# Sequence changes in a minibinder against ZapA

The target was the cell division protein ZapA from a Gammaproteobacteria bacterium.

Target sequence: MSKETTTVKILGASYKIACPAEEAEELKKAAIFLDTKLTEVKAASGLDEKRAAIITALNISNEYLKNLSDGTRDEEVNEGLENLTLKIQDQLKTLSF

Starting binder sequence: MSTSDRDREQRILAYAMILVAIILLNISSDDNDDDDDTDDIVRDIIELFARIASRRGLRSLADQLIEAIRRS

Backbone model:
């Protein structure tokens, strides 16, 4: 079978991503979700794309943590997400306008 | 509120993590030399999100992230 790719657009830029065909629908859904979040963050913050993407990553991390069930064996992942969240929040607090 | 809705949301979030990591890699590779303190955070995001994607069974996409980090 030929290598399969899916093209998604986020903030007007196209990304060609190699993924199995059965994952393409979910990947496209995630692209729409992410594009919406990035657009909202950019509009609300006025920040550049890099910082808007960092804030969006923070938002996704927080939602991921909220959706974790009890008894998950991802304690290292959970701790990593919490530490990353603190780092991003600290960086955002040092931004002055 | 069903458990399957939560699982579906987690999968969408995992894919979104991969996509935002790809975007950050692309932005960082545009040779932004402003000496932004965010480079460490960007690397932390990409590495952690690749690990999460791998644990969710999104290995093909996680491997692409890891390979892209090695090239940057």
């Amino acid at each position: 079978m030929s290598k399969e790719t899916t093209t998604v657009k986020i903030l007007g830029a196209s990304y060609k991503i190699a993924c199995p065909a059965e994952e393409a629908e979910e990947l496209k859904k995630a692209a729409i979700f992410l594009d919406t979040k990035l657009t909202e963050v950019k509009a609300a913050s006025g920040l550049d794309e890099k910082r808007a993407a960092i804030i969006t990553a923070l938002n996704i991390s927080n939602e991921y943590l909220k959706n974790l069930s009890d008894g998950t064996r991802d304690e290292e992942v959970n701790e990593g997400l919490e530490n990353l969240t603190l780092k991003i929040q600290d960086q955002l607090k040092t931004l002055s306008f | 509120m069903s458990t399957s809705d939560r699982d579906r949301e987690q999968r969408i979030l995992a894919y979104a993590m991969i996509l935002v990591a790809i975007i950050l890699l692309n932005i960082s590779s545009d040779d932004n030399d402003d000496d932004d303190d965010t480079d460490d955070i960007v690397r932390d995001i990409i590495e952690l999100f690749a690990r999460i994607a791998s644990r969710r069974g999104l290995r093909s996409l996680a491997d692409q992230l890891i390979e892209a980090i090695r090239r940057s």

All structures were predicted, and every outcome came from comparing those predictions rather than from measurement.

## 1. Mutant E9R, T38L, R56N

Under E9R, T38L and R56N, predicted affinity moved upward, and this mutant replaced the starting design as the incumbent. Binder E9 had sat near the like-charged target E63, whereas R9 formed a salt bridge with it, a plausible source of the gain. T38L traded a hydrogen bond to target K50 and contact with I54 for packing against R51. Binder N56 preserved the hydrogen bond to target Y64.

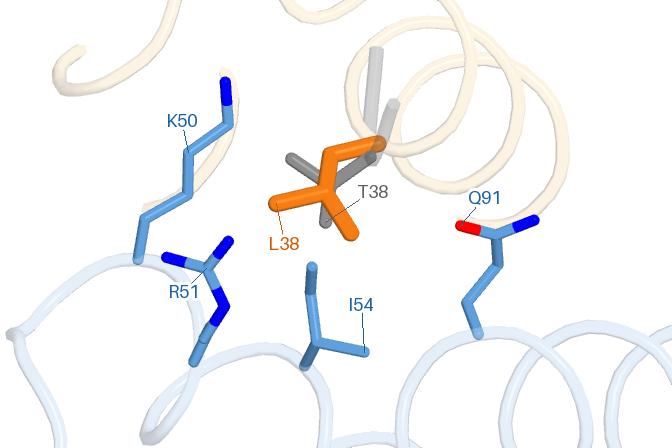
T38L is shown with the old side chain in gray, the new one in orange, and target K50, R51, I54 and Q91 in blue. In every panel, a dashed line is a polar contact in that particular model; the discussion ignores those that don't recur across predictions.

## 2. Mutant Y15W, D37Y, L38F, I45M

Grafting Y15W, D37Y, L38F and I45M onto the incumbent loosened its predicted grip. Binder W15 reached target C19 but lost the tyrosine's hydrogen bond to E23. In helix 2, F38 gained target I54, Q91 and L92, while binder M45 and I41 both lost I54. The larger rings may have displaced useful contacts in making their own.

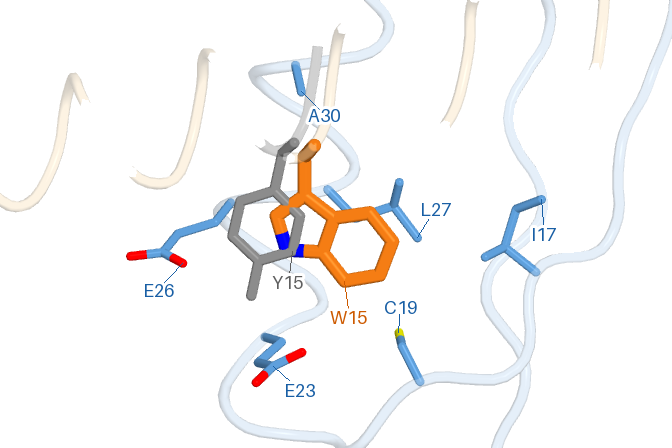
Y15W is shown with target C19, E23, E26, L27 and A30.

## 3. Mutant R6N, V20W, I22M, F49W

The R6N, V20W, I22M and F49W mutant was predicted to perform far worse than the incumbent. Binder V20, in helix 1, had fitted among target L34, A53 and A57, and binder F49 met the same A57 from helix 2. Both tryptophans added contacts, but their bulk may have strained the fit, since salt bridges to target E26 and K50 disappeared elsewhere.

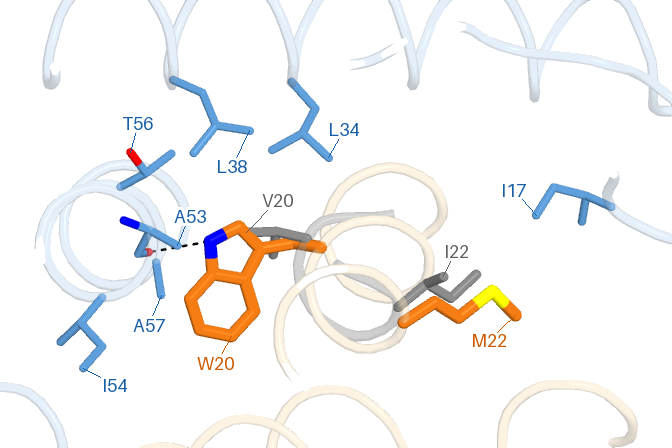
V20W and I22M are shown with target I17, L34, A53, I54, T56 and A57.

## 4. Mutant I41L, D44E, I45L, R59H

The combination I41L, D44E, I45L and R59H was predicted to be affinity-enhancing and became the incumbent. In helix 2, both new leucines left target I54 and lay against I88. D44E exchanged a salt bridge with target K87 for contact with L84, and binder H59 made no lasting contact. Binder L24 picked up target I54, suggesting that the hydrophobic side chains had settled into a better arrangement.

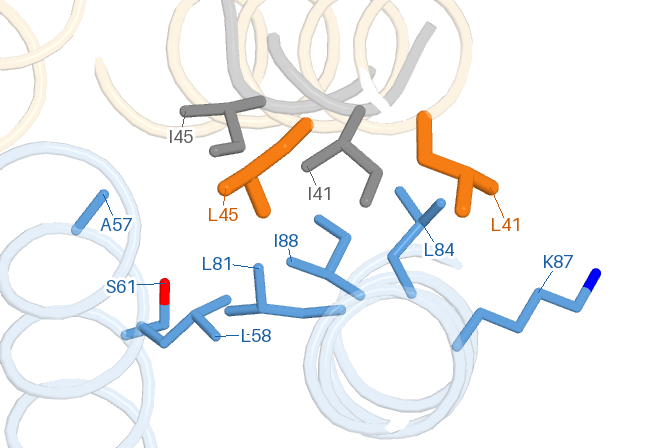
I41L and I45L are shown with target A57, L84, K87 and I88.

## 5. Mutant R9K, Y15Q, L41E

After R9K, Y15Q and L41E, computed affinity was about level with that of the incumbent, which was retained. Binder K9 lost the salt bridge to target E63, while binder E41 formed one with target K87. Y15Q moved a hydrogen bond from target E23 to E26 and still covered L27 and A30. These exchanges may have cancelled out.

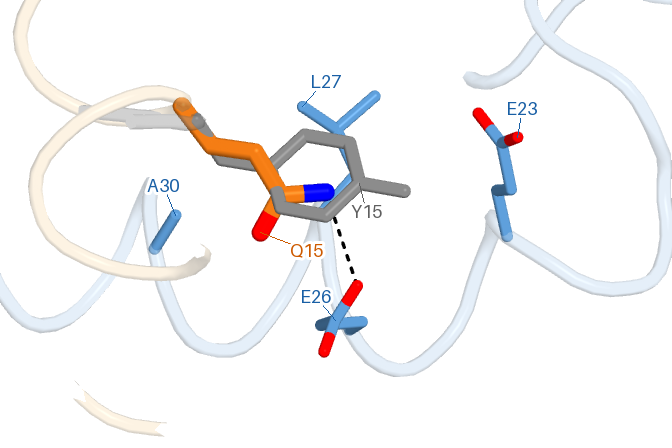
Y15Q is shown with target E23, E26, L27 and A30.

## 6. Mutant L19I, V20A, I27N, F49M

With L19I, V20A, I27N and F49M introduced, predicted affinity fell. Binder I19 added target I17 and L34, and binder A20 kept the valine's partners with a smaller side chain. However, I27N lost target E49 and F49M lost target L81. Reduced hydrophobic burial was a possible cause, although no single change could be blamed.

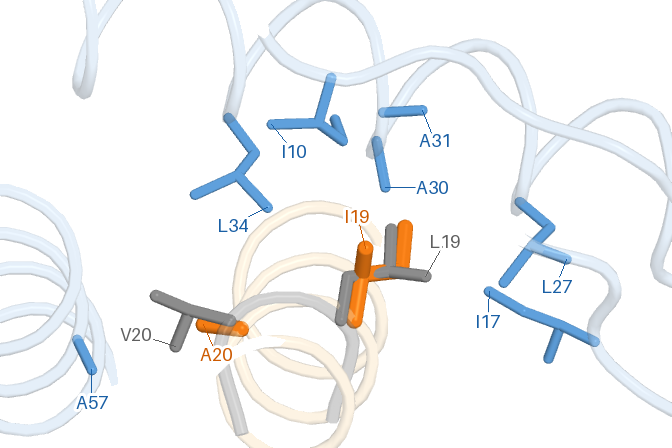
L19I and V20A are shown with target I10, I17, L27, L34 and A57.

## 7. Mutant V42A, L48F, F49M, L61I

Under V42A, L48F, F49M and L61I, modelled affinity moved downward. Binder A42 still met target I54 but offered it less nonpolar surface. F49M again lost target L81, and L61I, in helix 3, withdrew from target C19. The added reach of binder F48 to target V77 apparently did not compensate.

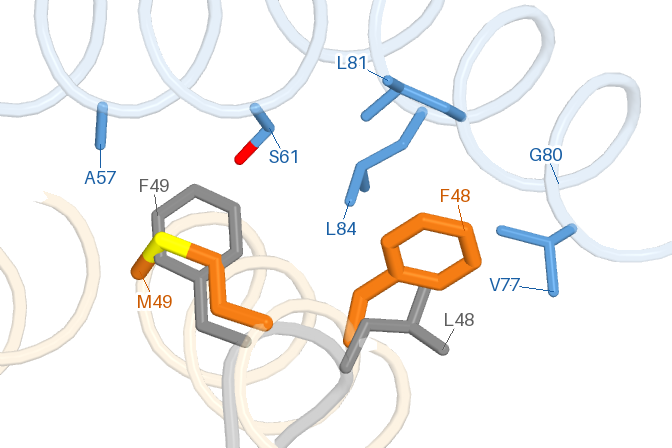
L48F and F49M are shown with target A57, V77, G80 and L81.

## 8. Mutant L13F, D33N, V42D, L45Y

Adding L13F, D33N, V42D and L45Y to the incumbent greatly weakened its predicted hold. Binder D42 left target I54 for a salt bridge with K50, and binder Y45 lay among target L58, L84 and I88. Placing a charge and a bulky phenol on this hydrophobic face was probably costly. In helix 1, F13 added target N67, while binder R9 lost its bridge to target E63.

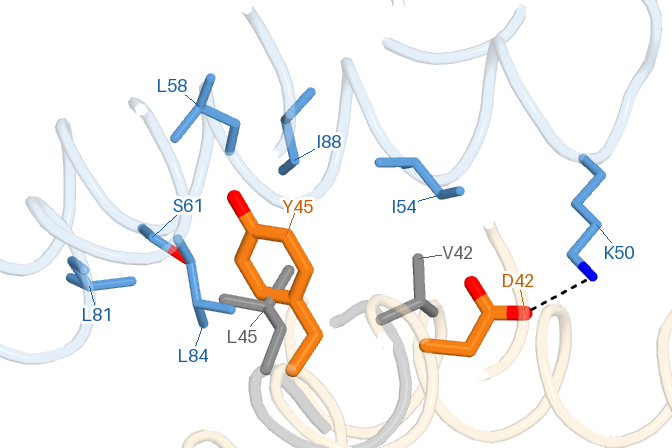
L45Y and V42D are shown with target K50, I54, L58, L84 and I88.

## 9. Mutant N26K, S28I, L48F, F49M

The N26K, S28I, L48F and F49M mutant was predicted to perform on par with the incumbent and was not carried forward. Binder K26 and I28 only grazed the target. Binder M49 lost target L81, but binder F48 still covered it and added target V77. Mutant 7 shared this pair, so its decline may have owed more to V42A or L61I.

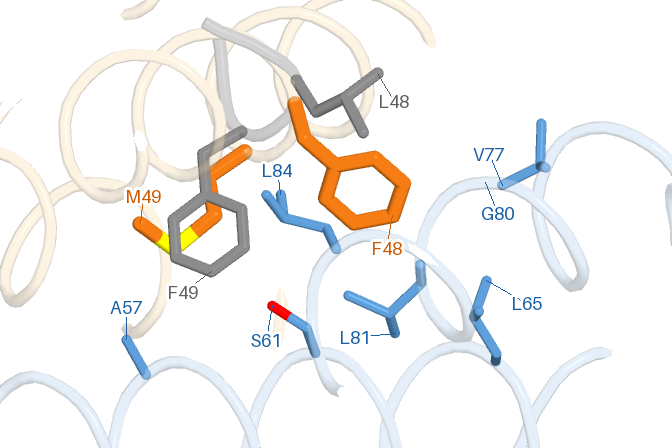
L48F and F49M are shown with target A57, L65, V77 and L81.

## 10. Mutant Y15L, V20S, D33E

Y15L, V20S and D33E were together predicted to be affinity-preserving, and the incumbent stood. Binder L15 kept target E26 and L27 without the hydrogen bond to E23, suggesting that this bond was dispensable. The small binder S20 retained target L34 and A57 despite its polarity. Binder E33, in a loop, had no stable partner.

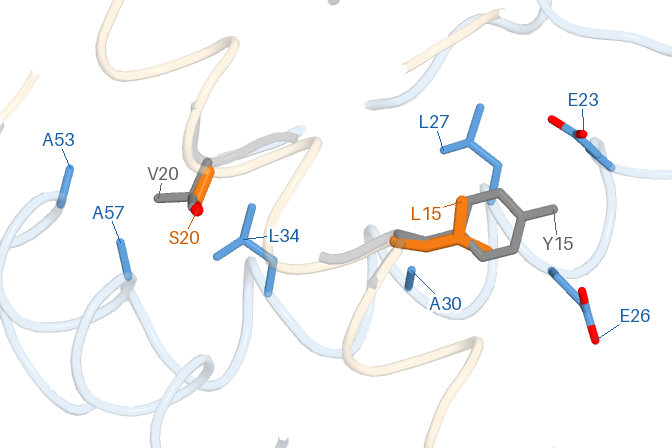
Y15L and V20S are shown with target E23, E26, L27, L34 and A57.

## 11. Mutant I23P, D33P, E44T, L61V

After I23P, D33P, E44T and L61V, the binder showed a predicted loss in affinity relative to the incumbent. Binder I23 had rested on target strand residues I10 and Y15, and proline kept only I10. Lacking an amide hydrogen, proline may also have destabilized helix 1. Binder T44 retained target L84, whereas L61V reduced the contact with target C19 to a glancing one.

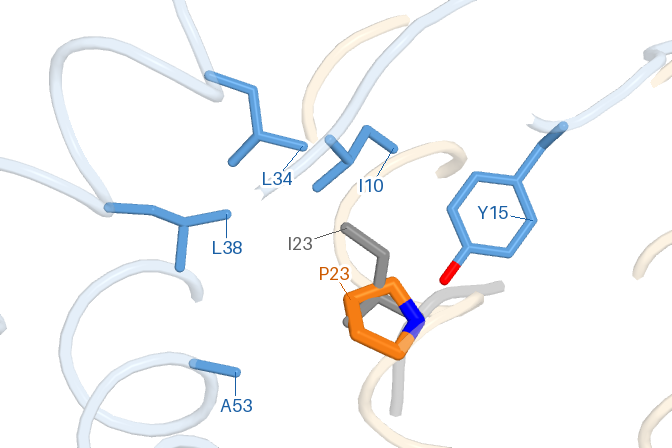
I23P is shown with target I10, Y15 and L34.

## 12. Mutant Q10M, L13H, Q64S

With Q10M, L13H and Q64S in place, computed affinity fell. Binder H13 formed a hydrogen bond with target E63 but lost F33 and Y64, aromatic rings that probably suited leucine better. Q64S removed a hydrogen bond to the backbone of target A18, consistent with serine's shorter reach. Binder M10 gained target N67 and L68, apparently too little to offset these losses.

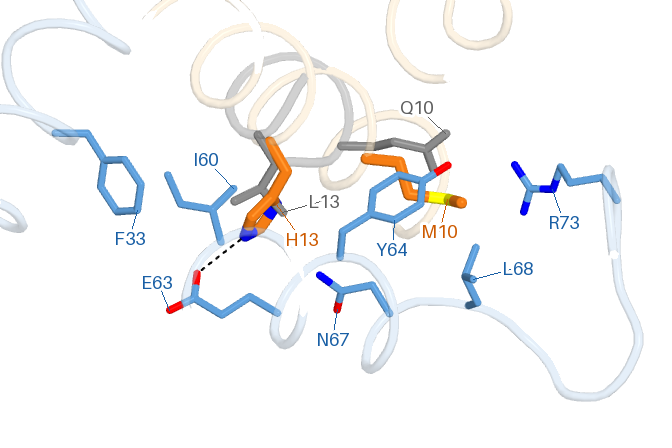
L13H and Q10M are shown with target F33, E63, Y64, N67 and L68.

## 13. Mutant L24I, I27Q, F49M, Q64A

Under L24I, I27Q, F49M and Q64A, predicted affinity declined. Binder I24 kept target A53 and I54, so the other changes were likelier causes. I27Q replaced packing against target E49 with a hydrogen bond, F49M lost target L81, and Q64A removed the bond to the backbone of target A18.

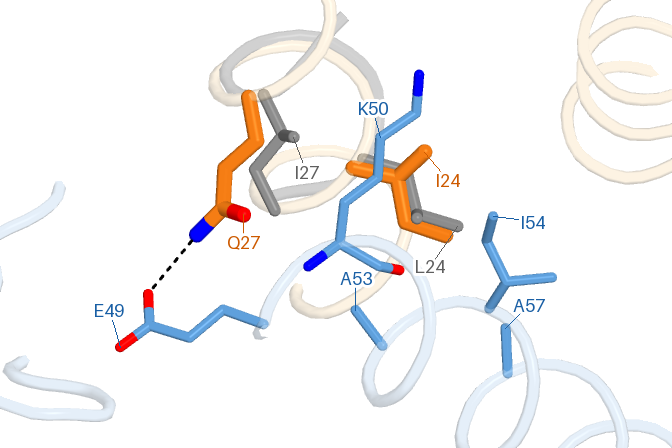
L24I and I27Q are shown with target E49, K50, A53 and I54.

## 14. Mutant Y15N, A16D, V20F, S60W

Grafting Y15N, A16D, V20F and S60W onto the incumbent sharply loosened its modelled grip. Binder N15 scarcely reached the target, and binder D16 put a charge against target F33 while losing I60. Binder F20 extended to target L38 and T56, possibly crowding the site as tryptophan may have done. New contacts from binder W60 to target A18, C19, P20 and E23 did not rescue the mutant.

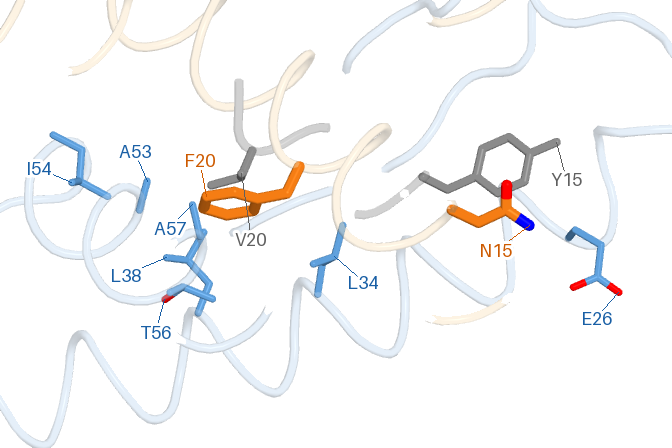
V20F and Y15N are shown with target E26, L34, L38, A53, T56 and A57.

## 15. Mutant R6Q, R11W, V20L, D34E

The R6Q, R11W, V20L and D34E mutant was predicted to perform worse than the incumbent. Replacing the two helix 1 arginines removed a hydrogen bond to target N67 and a salt bridge to target E26. Binder L20 added target A53 and T56. Enlargement at position 20 thus accompanied another decline, though the lost polar contacts could equally have explained it.

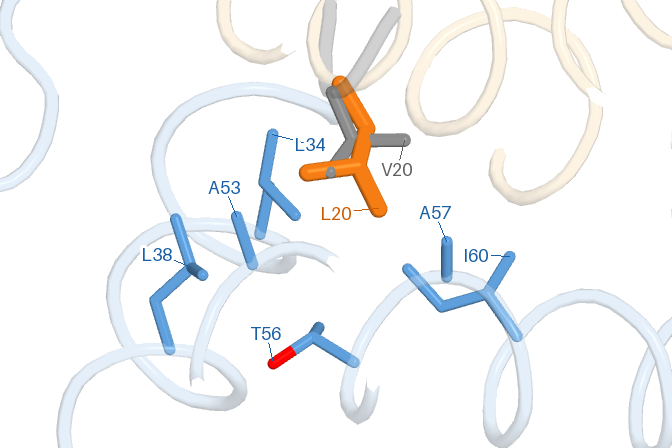
V20L is shown with target L34, A53, T56 and A57.

## 16. Mutant M1Y, V42A, L45Q

The combination M1Y, V42A and L45Q was predicted to be affinity-lowering. Binder Q45 formed a hydrogen bond with the backbone of target I54, but its amide lay against L84 and I88, where shedding water was probably unfavorable. V42A again reduced the side chain facing target I54, and binder Y1 made no persistent contact.

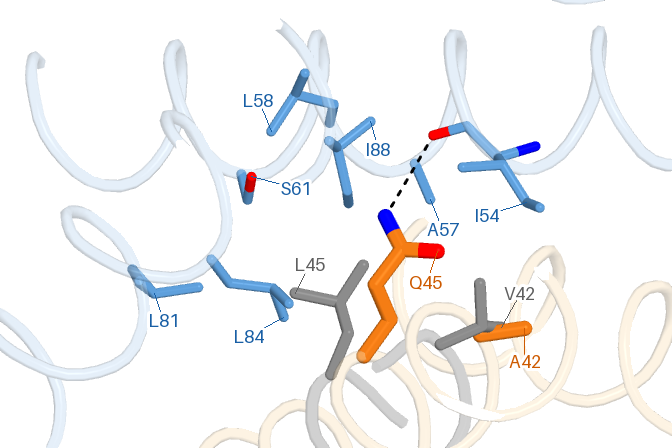
L45Q and V42A are shown with target I54, L58, L84 and I88.

## 17. Mutant L13I, M17F, V42F, L61Y

After L13I, M17F, V42F and L61Y, the binder showed a large loss in predicted affinity. Binder I13 lost target F33 and E63, and binder F17 lost target Y64. Despite their size, binder F42 only brushed target I54, and binder Y61 left target C19. Shape appeared to matter at these sites as well as hydrophobicity.

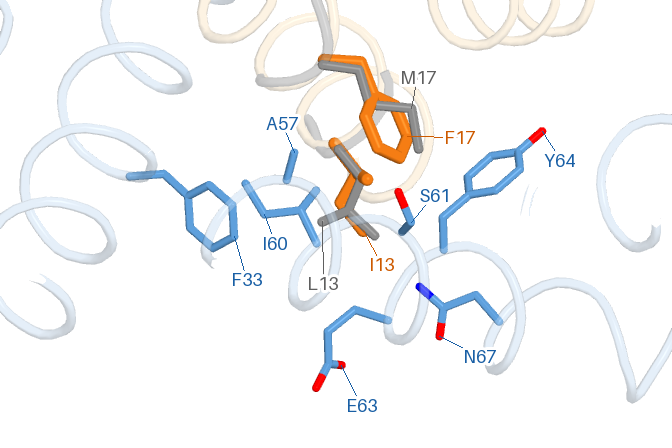
L13I and M17F are shown with target F33, I60, E63 and Y64.

## 18. Mutant L19Y, D31Y, L45V

With L19Y, D31Y and L45V introduced, computed affinity fell steeply. Binder L19 had occupied a nonpolar site formed by target I10, L27, A30 and A31. Tyrosine reached further but may have shifted helix 1, as binder I12 and L13 both lost target F33. The shorter binder V45 lost target I88, and binder Y31 found no steady partner.

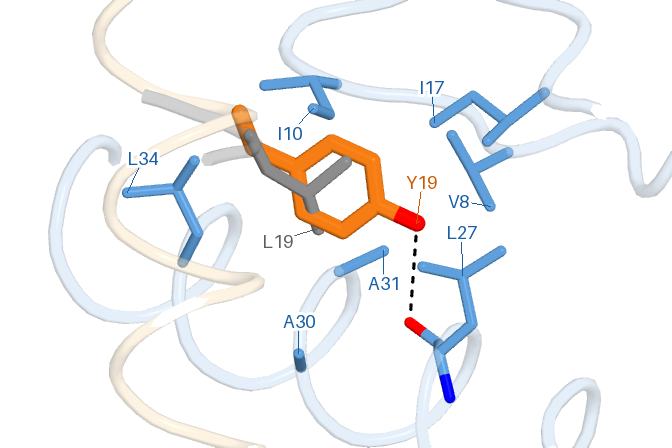
L19Y is shown with target V8, I10, I17, L27, A30, A31 and L34.

## 19. Mutant I22M, L24I, S28I, D37E

Under I22M, L24I, S28I and D37E, predicted affinity moved upward, and the mutant became the incumbent. Binder E37, one methylene longer than aspartate, turned a marginal contact with target Q91 into a hydrogen bond, which may have contributed. The helix 1 contacts explained little: I22M kept target I17 but lost Y15, L24I kept its partners, and S28I only skimmed target K50. Elsewhere, binder L45 gained target L58.

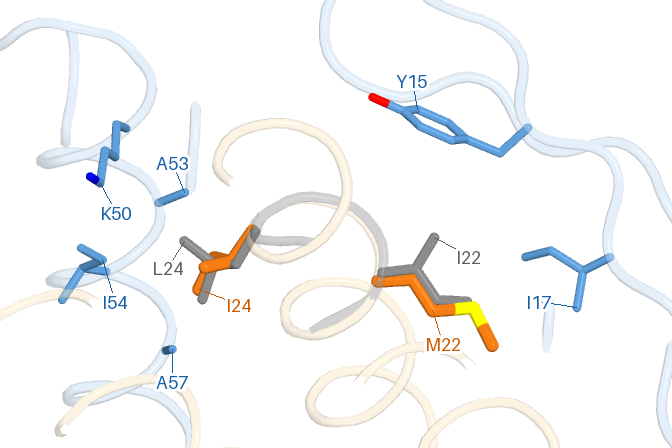
L24I and I22M are shown with target Y15, I17, A53 and I54.

## Final design and interface preferences

Mutant 19 was the best design overall, combining its own changes with those of mutants 1 and 4. It was predicted to bind far better than the starting design, with a confidently modelled interface.

Final binder sequence: MSTSDRDRRQRILAYAMILVAMIILNIISDDNDDDDELDDLVRELIELFARIASRNGLHSLADQLIEAIRRS

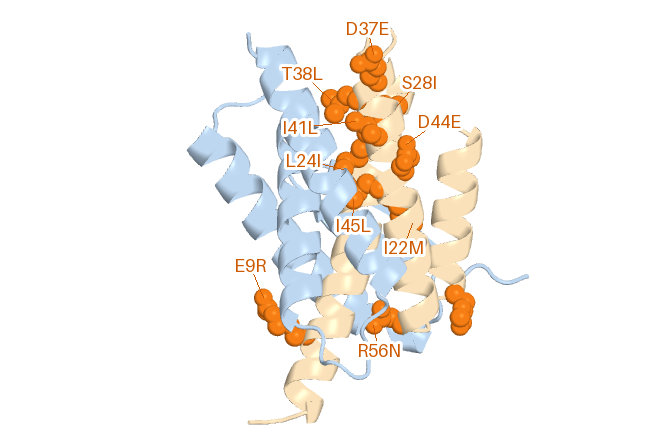
The final complex is shown with the target in pale blue, the binder in pale orange, and side chains that differ from the start as orange spheres.

Because changes were always made in groups, preferences at single positions remained inferences. The predictions favored a hydrophobic core of mostly medium-sized side chains on two binder helices. Helix 1 placed L13 against target F33 and Y64, M17 against target I60, L19 and I23 against target I10, and a compact V20 against target L34 and A57. Helix 2 placed V42 against target I54, L45 among target L58, L84 and I88, and L48 and F49 against target L81.

Around this core, the favored design used complementary polar groups: binder R9 and R11 opposite target E63 and E26, and binder E37, N56 and Q64 hydrogen-bonded to target Q91, Y64 and the A18 backbone, respectively. Glutamine or leucine at binder position 15 and serine at 20 appeared tolerable.

The predictions disfavored mutants with aromatic rings at binder positions 19, 20, 42 or 45, aspartate at 16 or 42, polar side chains at 13, 27 or 45, or proline within helix 1. Overall, they favored side chains that fitted the available space over larger ones that merely touched more of the target.